The target was small ribosomal subunit protein uS11 from Leptospira interrogans serogroup Icterohaemorrhagiae serovar Lai.

Target sequence: MADDKKSVKKEKKVKKKEKKIVPRGKVYITASFNNTIVTITDMAGNTISWSTSGAMGFRGSKKSTPYAAQIAAGNAAEKAMDSAGLQEVDVMVSGPGIGRESAIRSLVARGLNIKMIKDVTPLPHNGCRPRKRRRV

Starting minibinder sequence: EEYSIEELERMLDKMDAHLDRLAAKAKKQGLTDEAYKNFMREFGPENMARYMELSRMLAEKRAAQQ

A model of the two together, with the target as the first chain:
Amino acid sequence: MADDKKSVKKEKKVKKKEKKIVPRGKVYITASFNNTIVTITDMAGNTISWSTSGAMGFRGSKKSTPYAAQIAAGNAAEKAMDSAGLQEVDVMVSGPGIGRESAIRSLVARGLNIKMIKDVTPLPHNGCRPRKRRRV
Amino acid sequence: EEYSIEELERMLDKMDAHLDRLAAKAKKQGLTDEAYKNFMREFGPENMARYMELSRMLAEKRAAQQ
């Protein structure tokens, strides 16, 4: 019992292939008018879990509902918490879809601690080098 | 901006059909990290960027229609 008080040290080297503990990560919510895509990564960008409204079985007009977004976000969050022990996230939202707020609320309802929410909707395409020096 | 609401809806419906097909494939794989990588590779970052851009354009046109 007393030896387990050092459990915080068990995350020192886990370059295995089975379990990695990711206490802080990122959540990307892409909420178009027709779909919600939720991707959860570690701080280095490696995907921990993900889901979409379509992958949850929603189709057509039902896929664009706040409920579908809630289910997709909850599924991704639950997987990340179960598999990697995710606790804290930075949330990056993009898109004008009605499901973005529902997805965010679902993350909180699952118990994730949101440290930051950043709206990146009007960006110059994902994957461009976000150079801060283009402010001439 | 030159696109009508109906044109944007049609364009997005086509891209959604593609996404739905890829999501079904990924679900059969169990929504693993590998399935995600395949999903993103097959749809592609350029298609994702266009999808989000068209979605924004549609939202702007619907708001202006009030």

All structures and binding outcomes described here were computed, not measured.

The first mutant, A23K/E53K, made the modelled interface deteriorate relative to the starting design, which served as the initial template. In the binder's first helix, A23 had rested against target A55, while E53 in the third helix had no stable contact. The mutant could not be placed reliably on the target. A long, charged lysine may have been too much for the space at position 23, although neither mutation was tested alone.

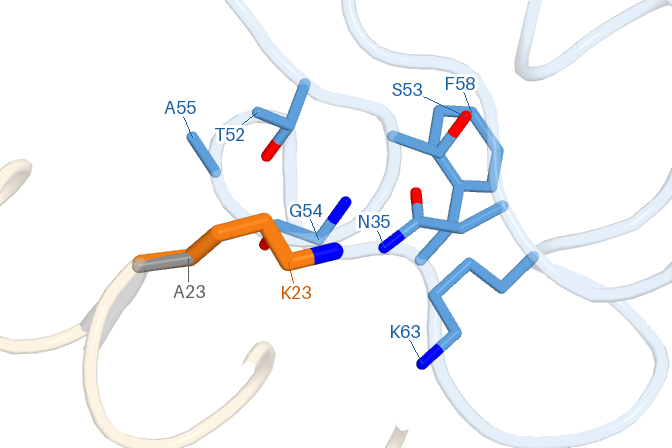
A23K overlaid on the template's pose near target T52, G54 and A55, with the old side chain in gray, the new one in orange and target residues in blue. Each close-up shows one of several predicted models, with close polar atoms joined by dashes; the discussion ignores those that don't recur across predictions.

D16Y/K27S was expected to hurt binding. Binder D16 had hydrogen-bonded to target N34, and binder K27 had lain against target A55 and hydrogen-bonded to its backbone. No dependable binding mode emerged, possibly because tyrosine was too bulky for the first site or serine too short for the second.

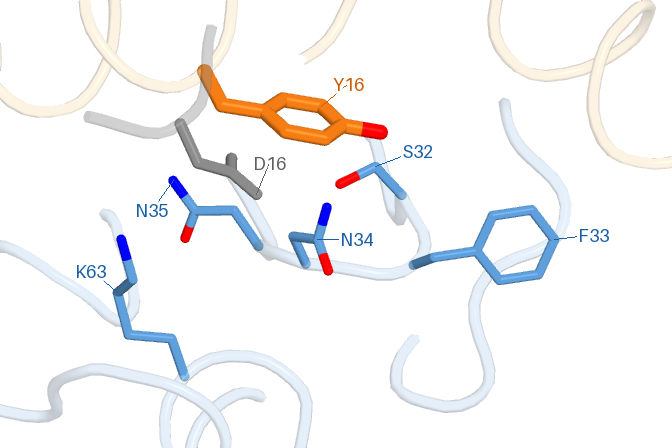
D16Y beside target F33, N34, N35 and K63.

With F39H/L58F, the modelled interface deteriorated. Both binder positions had met aromatic side chains: F39 in the second helix touched target W50, and L58 in the third touched target F33. The mutant's placement was uncertain, and either a more polar ring at 39 or a larger, stiffer group at 58 could have been responsible.

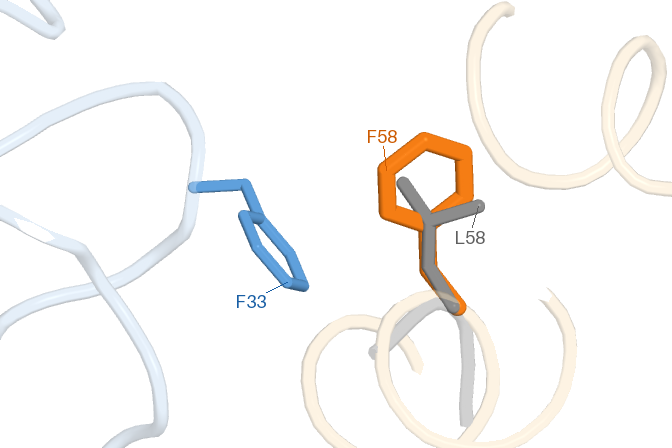
L58F overlaid on the template's pose beside target F33.

F39Q/Y51Q left predicted binding about level, and the template was kept. Binder F39 had contacted target W50, and binder Y51 had leaned on target S32 and hydrogen-bonded to it. In the mutant, Q39 had no consistent partner and Q51 only grazed target S32, F33 and N34. The binder also sat differently on the target, so the tie did not show that the rings were dispensable in the original arrangement.

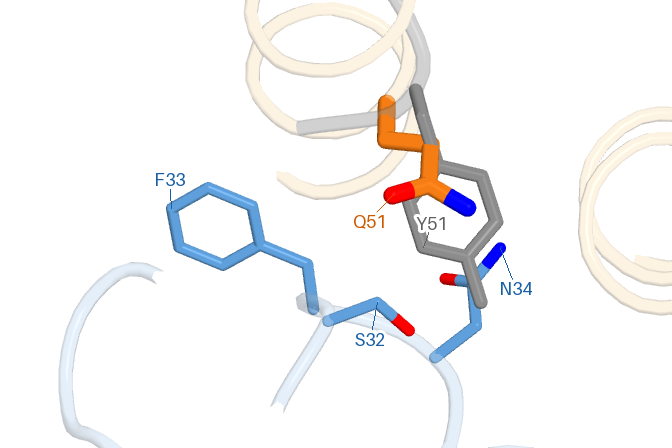
Y51Q near target S32, F33 and N34, with the template overlaid on the mutant's pose.

The modelled interface deteriorated under F39K/R56W. Lysine replaced the binder ring that had met target W50, and tryptophan replaced an arginine that only brushed target P96 and T121. A charge may have suited the nonpolar contact at 39 poorly, but the complex was too uncertain to separate that from the added bulk at 56.

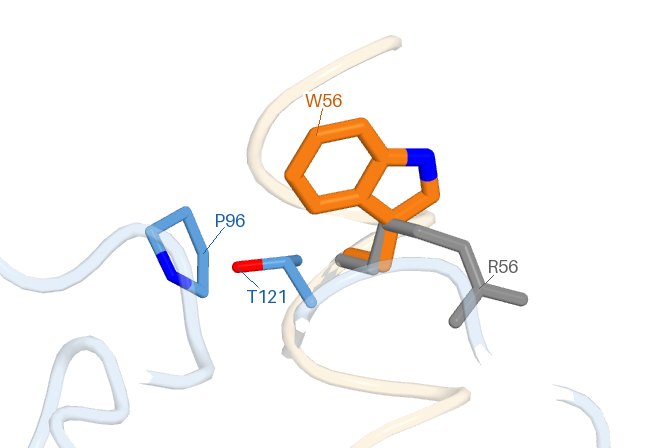
R56W overlaid on the template's pose near target P96 and T121.

The single mutation D16E was expected to hurt binding. Binder D16 had sat against target N34 and formed a hydrogen bond with it, whereas the glutamate version found no convincing position on the target. Glutamate has the same charge and one more methylene, which suggested that this loop contact depended on precise reach.

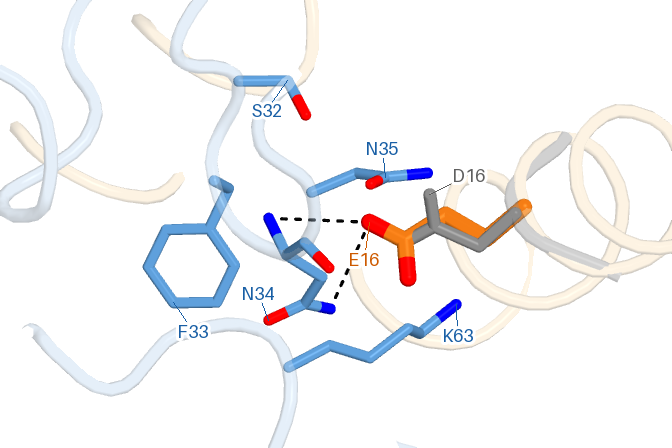
D16E beside target S32, N34, N35 and K63.

For L31M/Y36F, the prediction was a poorer interface. L31, in the loop after the binder's first helix, had nestled against target W50 and A55 while its backbone hydrogen-bonded to W50. Binder Y36 had covered target T39, T47 and W50. Both mutations were conservative, yet the binding mode became unclear, hinting that leucine's branched shape, tyrosine's hydroxyl or both mattered.

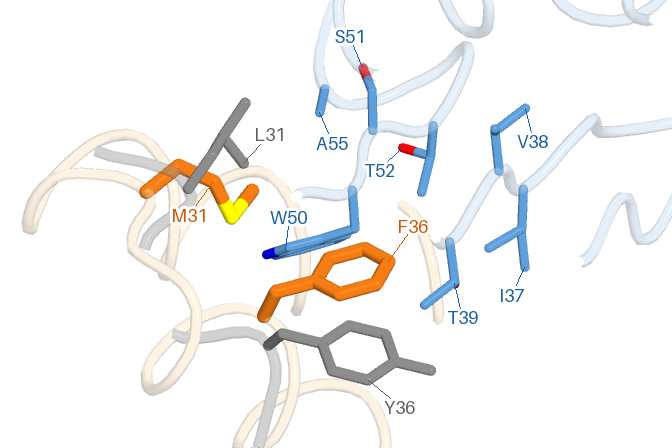
L31M/Y36F overlaid on the template's pose around target T39, W50 and A55.

Y36Q/S55W also caused the modelled interface to deteriorate. It removed the binder ring beside target T39 and W50 and put the largest side chain where binder S55 had fitted against target S32 and P96. Lost packing and crowding were both plausible causes, with no trustworthy structure to decide between them.

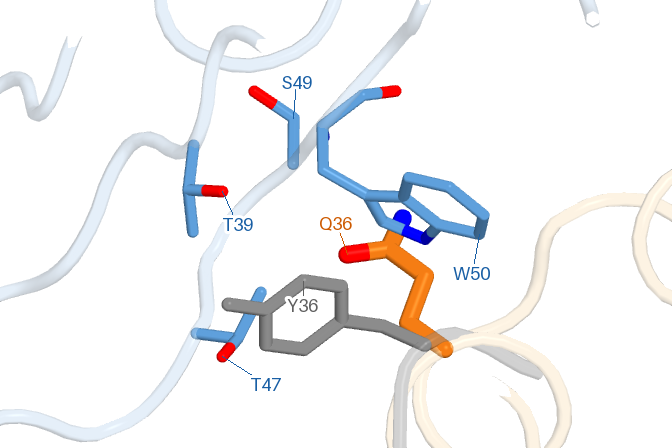
Y36Q overlaid on the template's pose near target T39, T47 and W50.

Combining D13E/Y36A was expected to hurt, and the binder's position was left unresolved. Binder D13 had made only glancing contact with target N34, whereas alanine at 36 stripped away the ring that had met target T39, T47 and W50. That made Y36A the likelier cause, though it was not isolated.

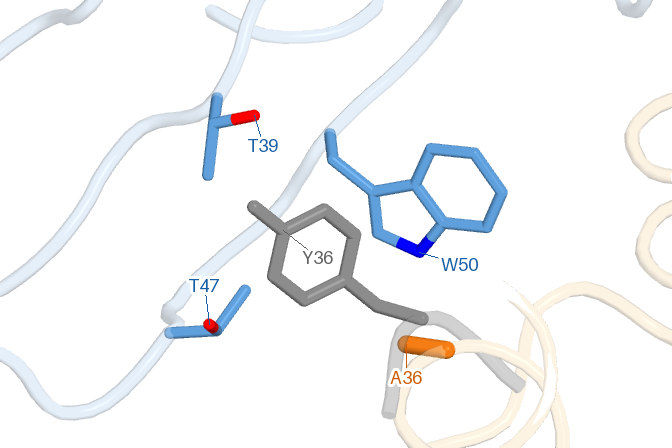
Y36A overlaid on the template's pose near target T39, T47 and W50.

K27D/Y36D gave a worse modelled interface. Short, acidic side chains replaced the lysine bonded to the backbone of target A55 and the tyrosine lying against target W50. Aspartate offers neither lysine's hydrogen-bond donor nor tyrosine's broad surface, which may explain why no reliable complex was predicted.

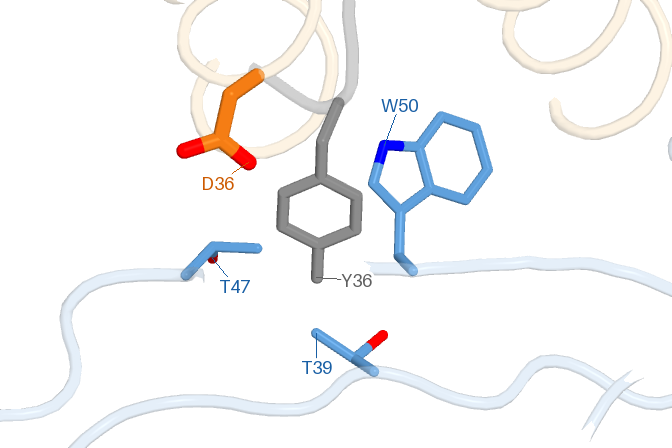
Y36D with target T39, T47 and W50.

With A59V, the modelled interface improved, and this mutant became the template. Binder A59, in the third helix, had touched target F33 and P96, and valine kept only the P96 contact. Elsewhere, binder D16 gained a salt bridge to target K63, binder M52 reached target S32, and binder S55 hydrogen-bonded to the backbone of target F33. The benefit may therefore have come from a subtle resettling of the binder.

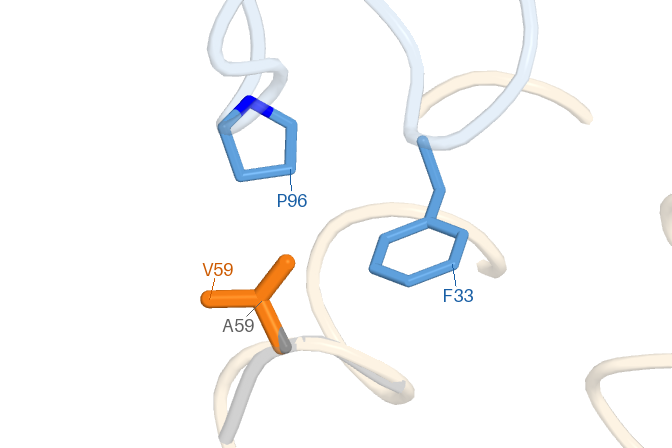
A59V beside target F33 and P96.

S55N/V59A improved the modelled interface greatly and was carried forward. Binder N55 kept serine's contacts with target S32 and P96 and its hydrogen bond to the F33 backbone, and now also pressed against F33. The restored A59 again touched both target F33 and P96. Binder Y51 gained a hydrogen bond to target N35, while the D16 salt bridge to target K63 disappeared, as did the packing of binder D20 on target K63 and of binder R62 on target F33. Because V59A undid the previous mutation, the new template differed from the start only by S55N, which thus accounted for the gain over the starting design. Asparagine probably filled the space beside this target loop better while retaining a polar group for its backbone.

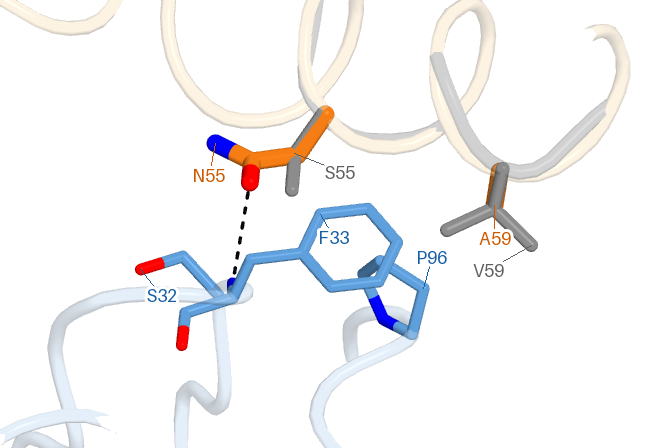
S55N/V59A beside target S32, F33 and P96, with the preceding binder overlaid on the mutant's pose.

T32R/N55H was expected to hurt binding severely. Binder T32 had hydrogen-bonded to target W50 through its backbone, and binder N55 had fitted among target S32, F33 and P96. The mutant had no well-defined placement. Histidine's ring may have failed to reproduce the amide's fit, or arginine may have disturbed the binder's loop.

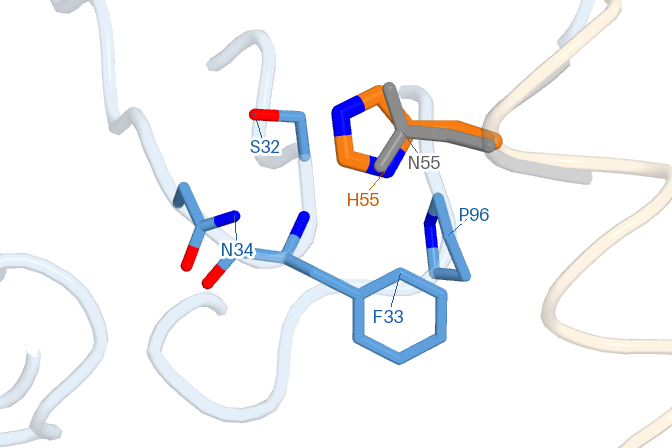
N55H overlaid on the template's pose near target S32, F33 and P96.

Under L19E/L31V, the modelled interface deteriorated sharply. Binder L19 had rested on target N35, and binder L31 on target W50 and A55. Glutamate brought a charge into a packing position and valine shortened the loop side chain, either of which could explain why the binder no longer settled into a credible position.

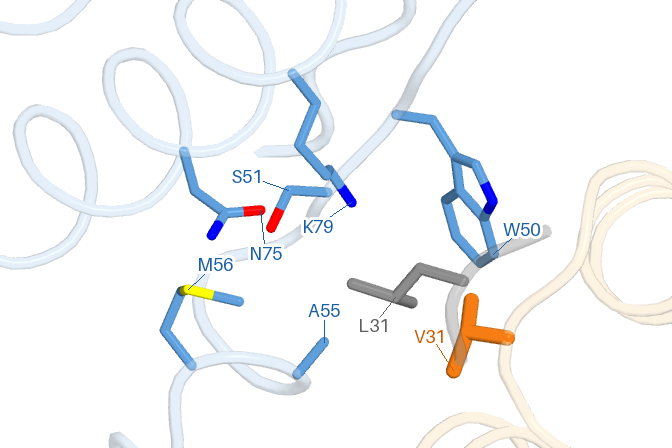
L31V overlaid on the template's pose near target W50, S51 and A55.

D20Q/A23G was expected to help, and it became the template. Binder position 20 gave up its salt bridge with target K63, and the glutamine lay against target R59 instead. Binder A23 had packed against target G54 and A55, whereas glycine only skimmed them and T52. Binder F39 gained contact with target T52, although binder R62 came close to the like-charged target K62. A longer neutral residue at 20 and less bulk at 23 may have seated the first helix better, but their contributions were not separated.

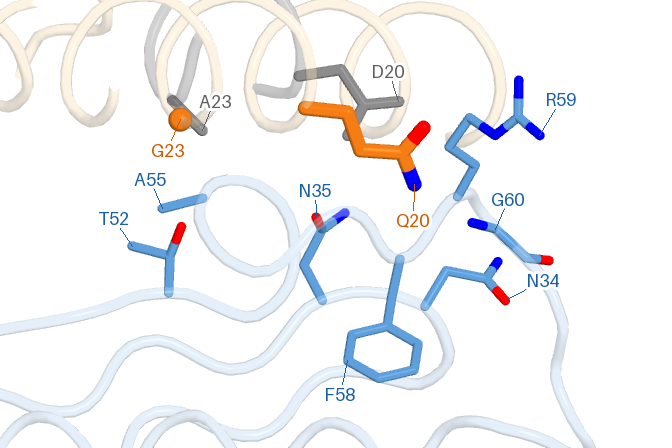
D20Q/A23G near target T52, A55, R59 and G60.

D33N/R56K made no appreciable difference to predicted binding and was not adopted. Binder D33 had scarcely reached target T47, while asparagine packed against it and hydrogen-bonded to its backbone. Binder R56 had rested on target P124, while lysine only brushed target P96 and P122. The close approach of binder R62 to target K62 also vanished. Gains and losses may have cancelled.

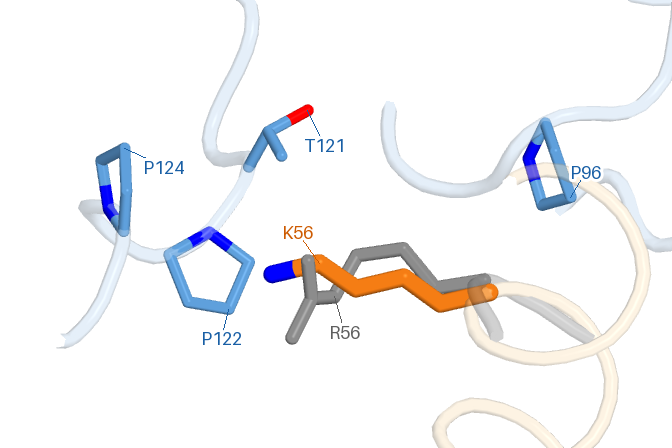
R56K near target P96, T121, P122 and P124.

A24E made the modelled interface deteriorate markedly. Binder A24 had only lightly touched target G54 and A55, and glutamate found no lasting partner. The binder shifted, separating its Q20 from target R59, its L31 from target A55 and its F39 from target T52. Alanine's value here was probably its small, uncharged side chain, which let the helix lie close to the target.

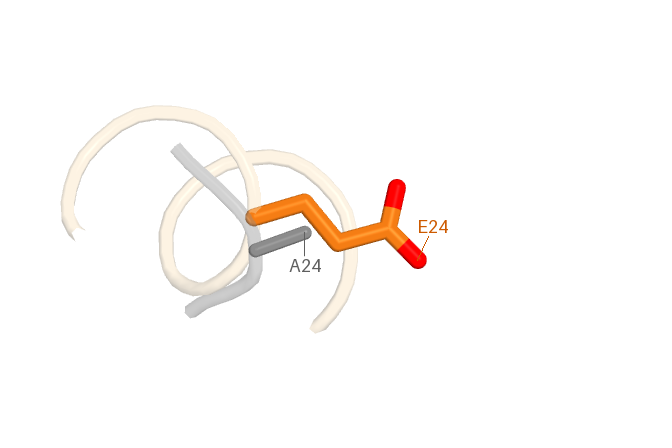
A24E with the template overlaid on the mutant's pose and no target residue near enough to draw.

K14P/A17E improved the modelled interface and was kept. Neither position in the binder's first helix had a persistent contact with the target before or after, so the contacts did not explain the result. Proline tends to bend or break a helix and glutamate changes the surface charge, but any such indirect benefit remained conjecture.

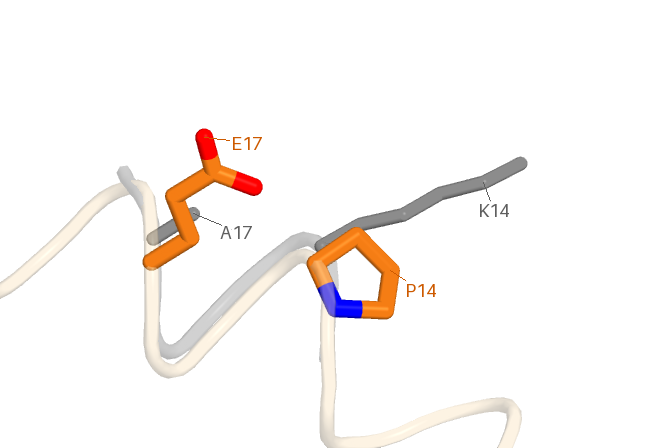
K14P/A17E on the binder, with no target residue near enough to draw.

That mutant was the best design overall, carrying K14P/A17E/D20Q/A23G/S55N relative to the start. Its interface was predicted with confidence, and it was expected to bind far better than the starting design.

Final sequence: EEYSIEELERMLDPMDEHLQRLGAKAKKQGLTDEAYKNFMREFGPENMARYMELNRMLAEKRAAQQ

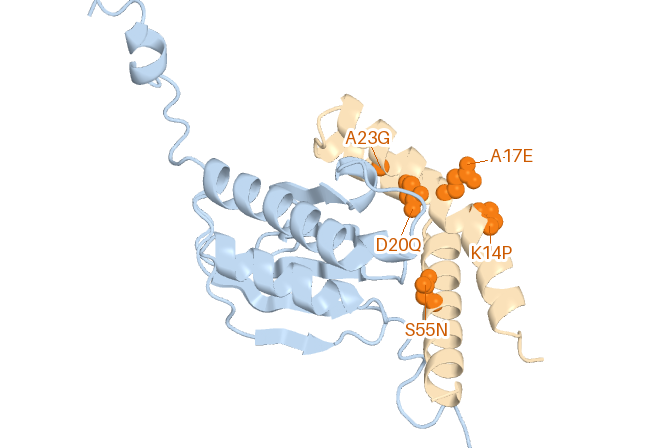
The whole final complex, with the target in pale blue, the binder in pale orange and side chains that differ from the start as orange spheres.

Overall, the predictions favored a binder that covered two patches on uS11. Around target W50, they favored nonpolar and aromatic side chains: binder A26, L31, Y36 and F39 all met the tryptophan, and the backbones of binder L31 and T32 hydrogen-bonded to it. Binder Y36 extended this patch to target T39, F39 to target I37 and T52, and K27 to target A55. Small residues at binder positions 23 and 24 suited the approach to the target helix at G54 and A55. Glutamine at 20, introduced together with G23, reached target R59 and the backbone of G60.

Around target S32 to N35 and P96, the predictions favored polar groups of suitable length surrounded by nonpolar packing. Asparagine at binder position 55 was the clearest gain, and aspartate was preferred to glutamate at 16, where it ultimately bonded to target N34 and N35. Binder Y51 bonded to target S32 and N35, with binder L19, M52, L58 and A59 supplying the packing.

The most direct predicted warnings were against glutamate at binder positions 16 and 24. Paired mutations also argued, less conclusively, against replacing binder L31, Y36 or K27, placing a charge at 19, 23 or 39, or putting an aromatic ring at 55.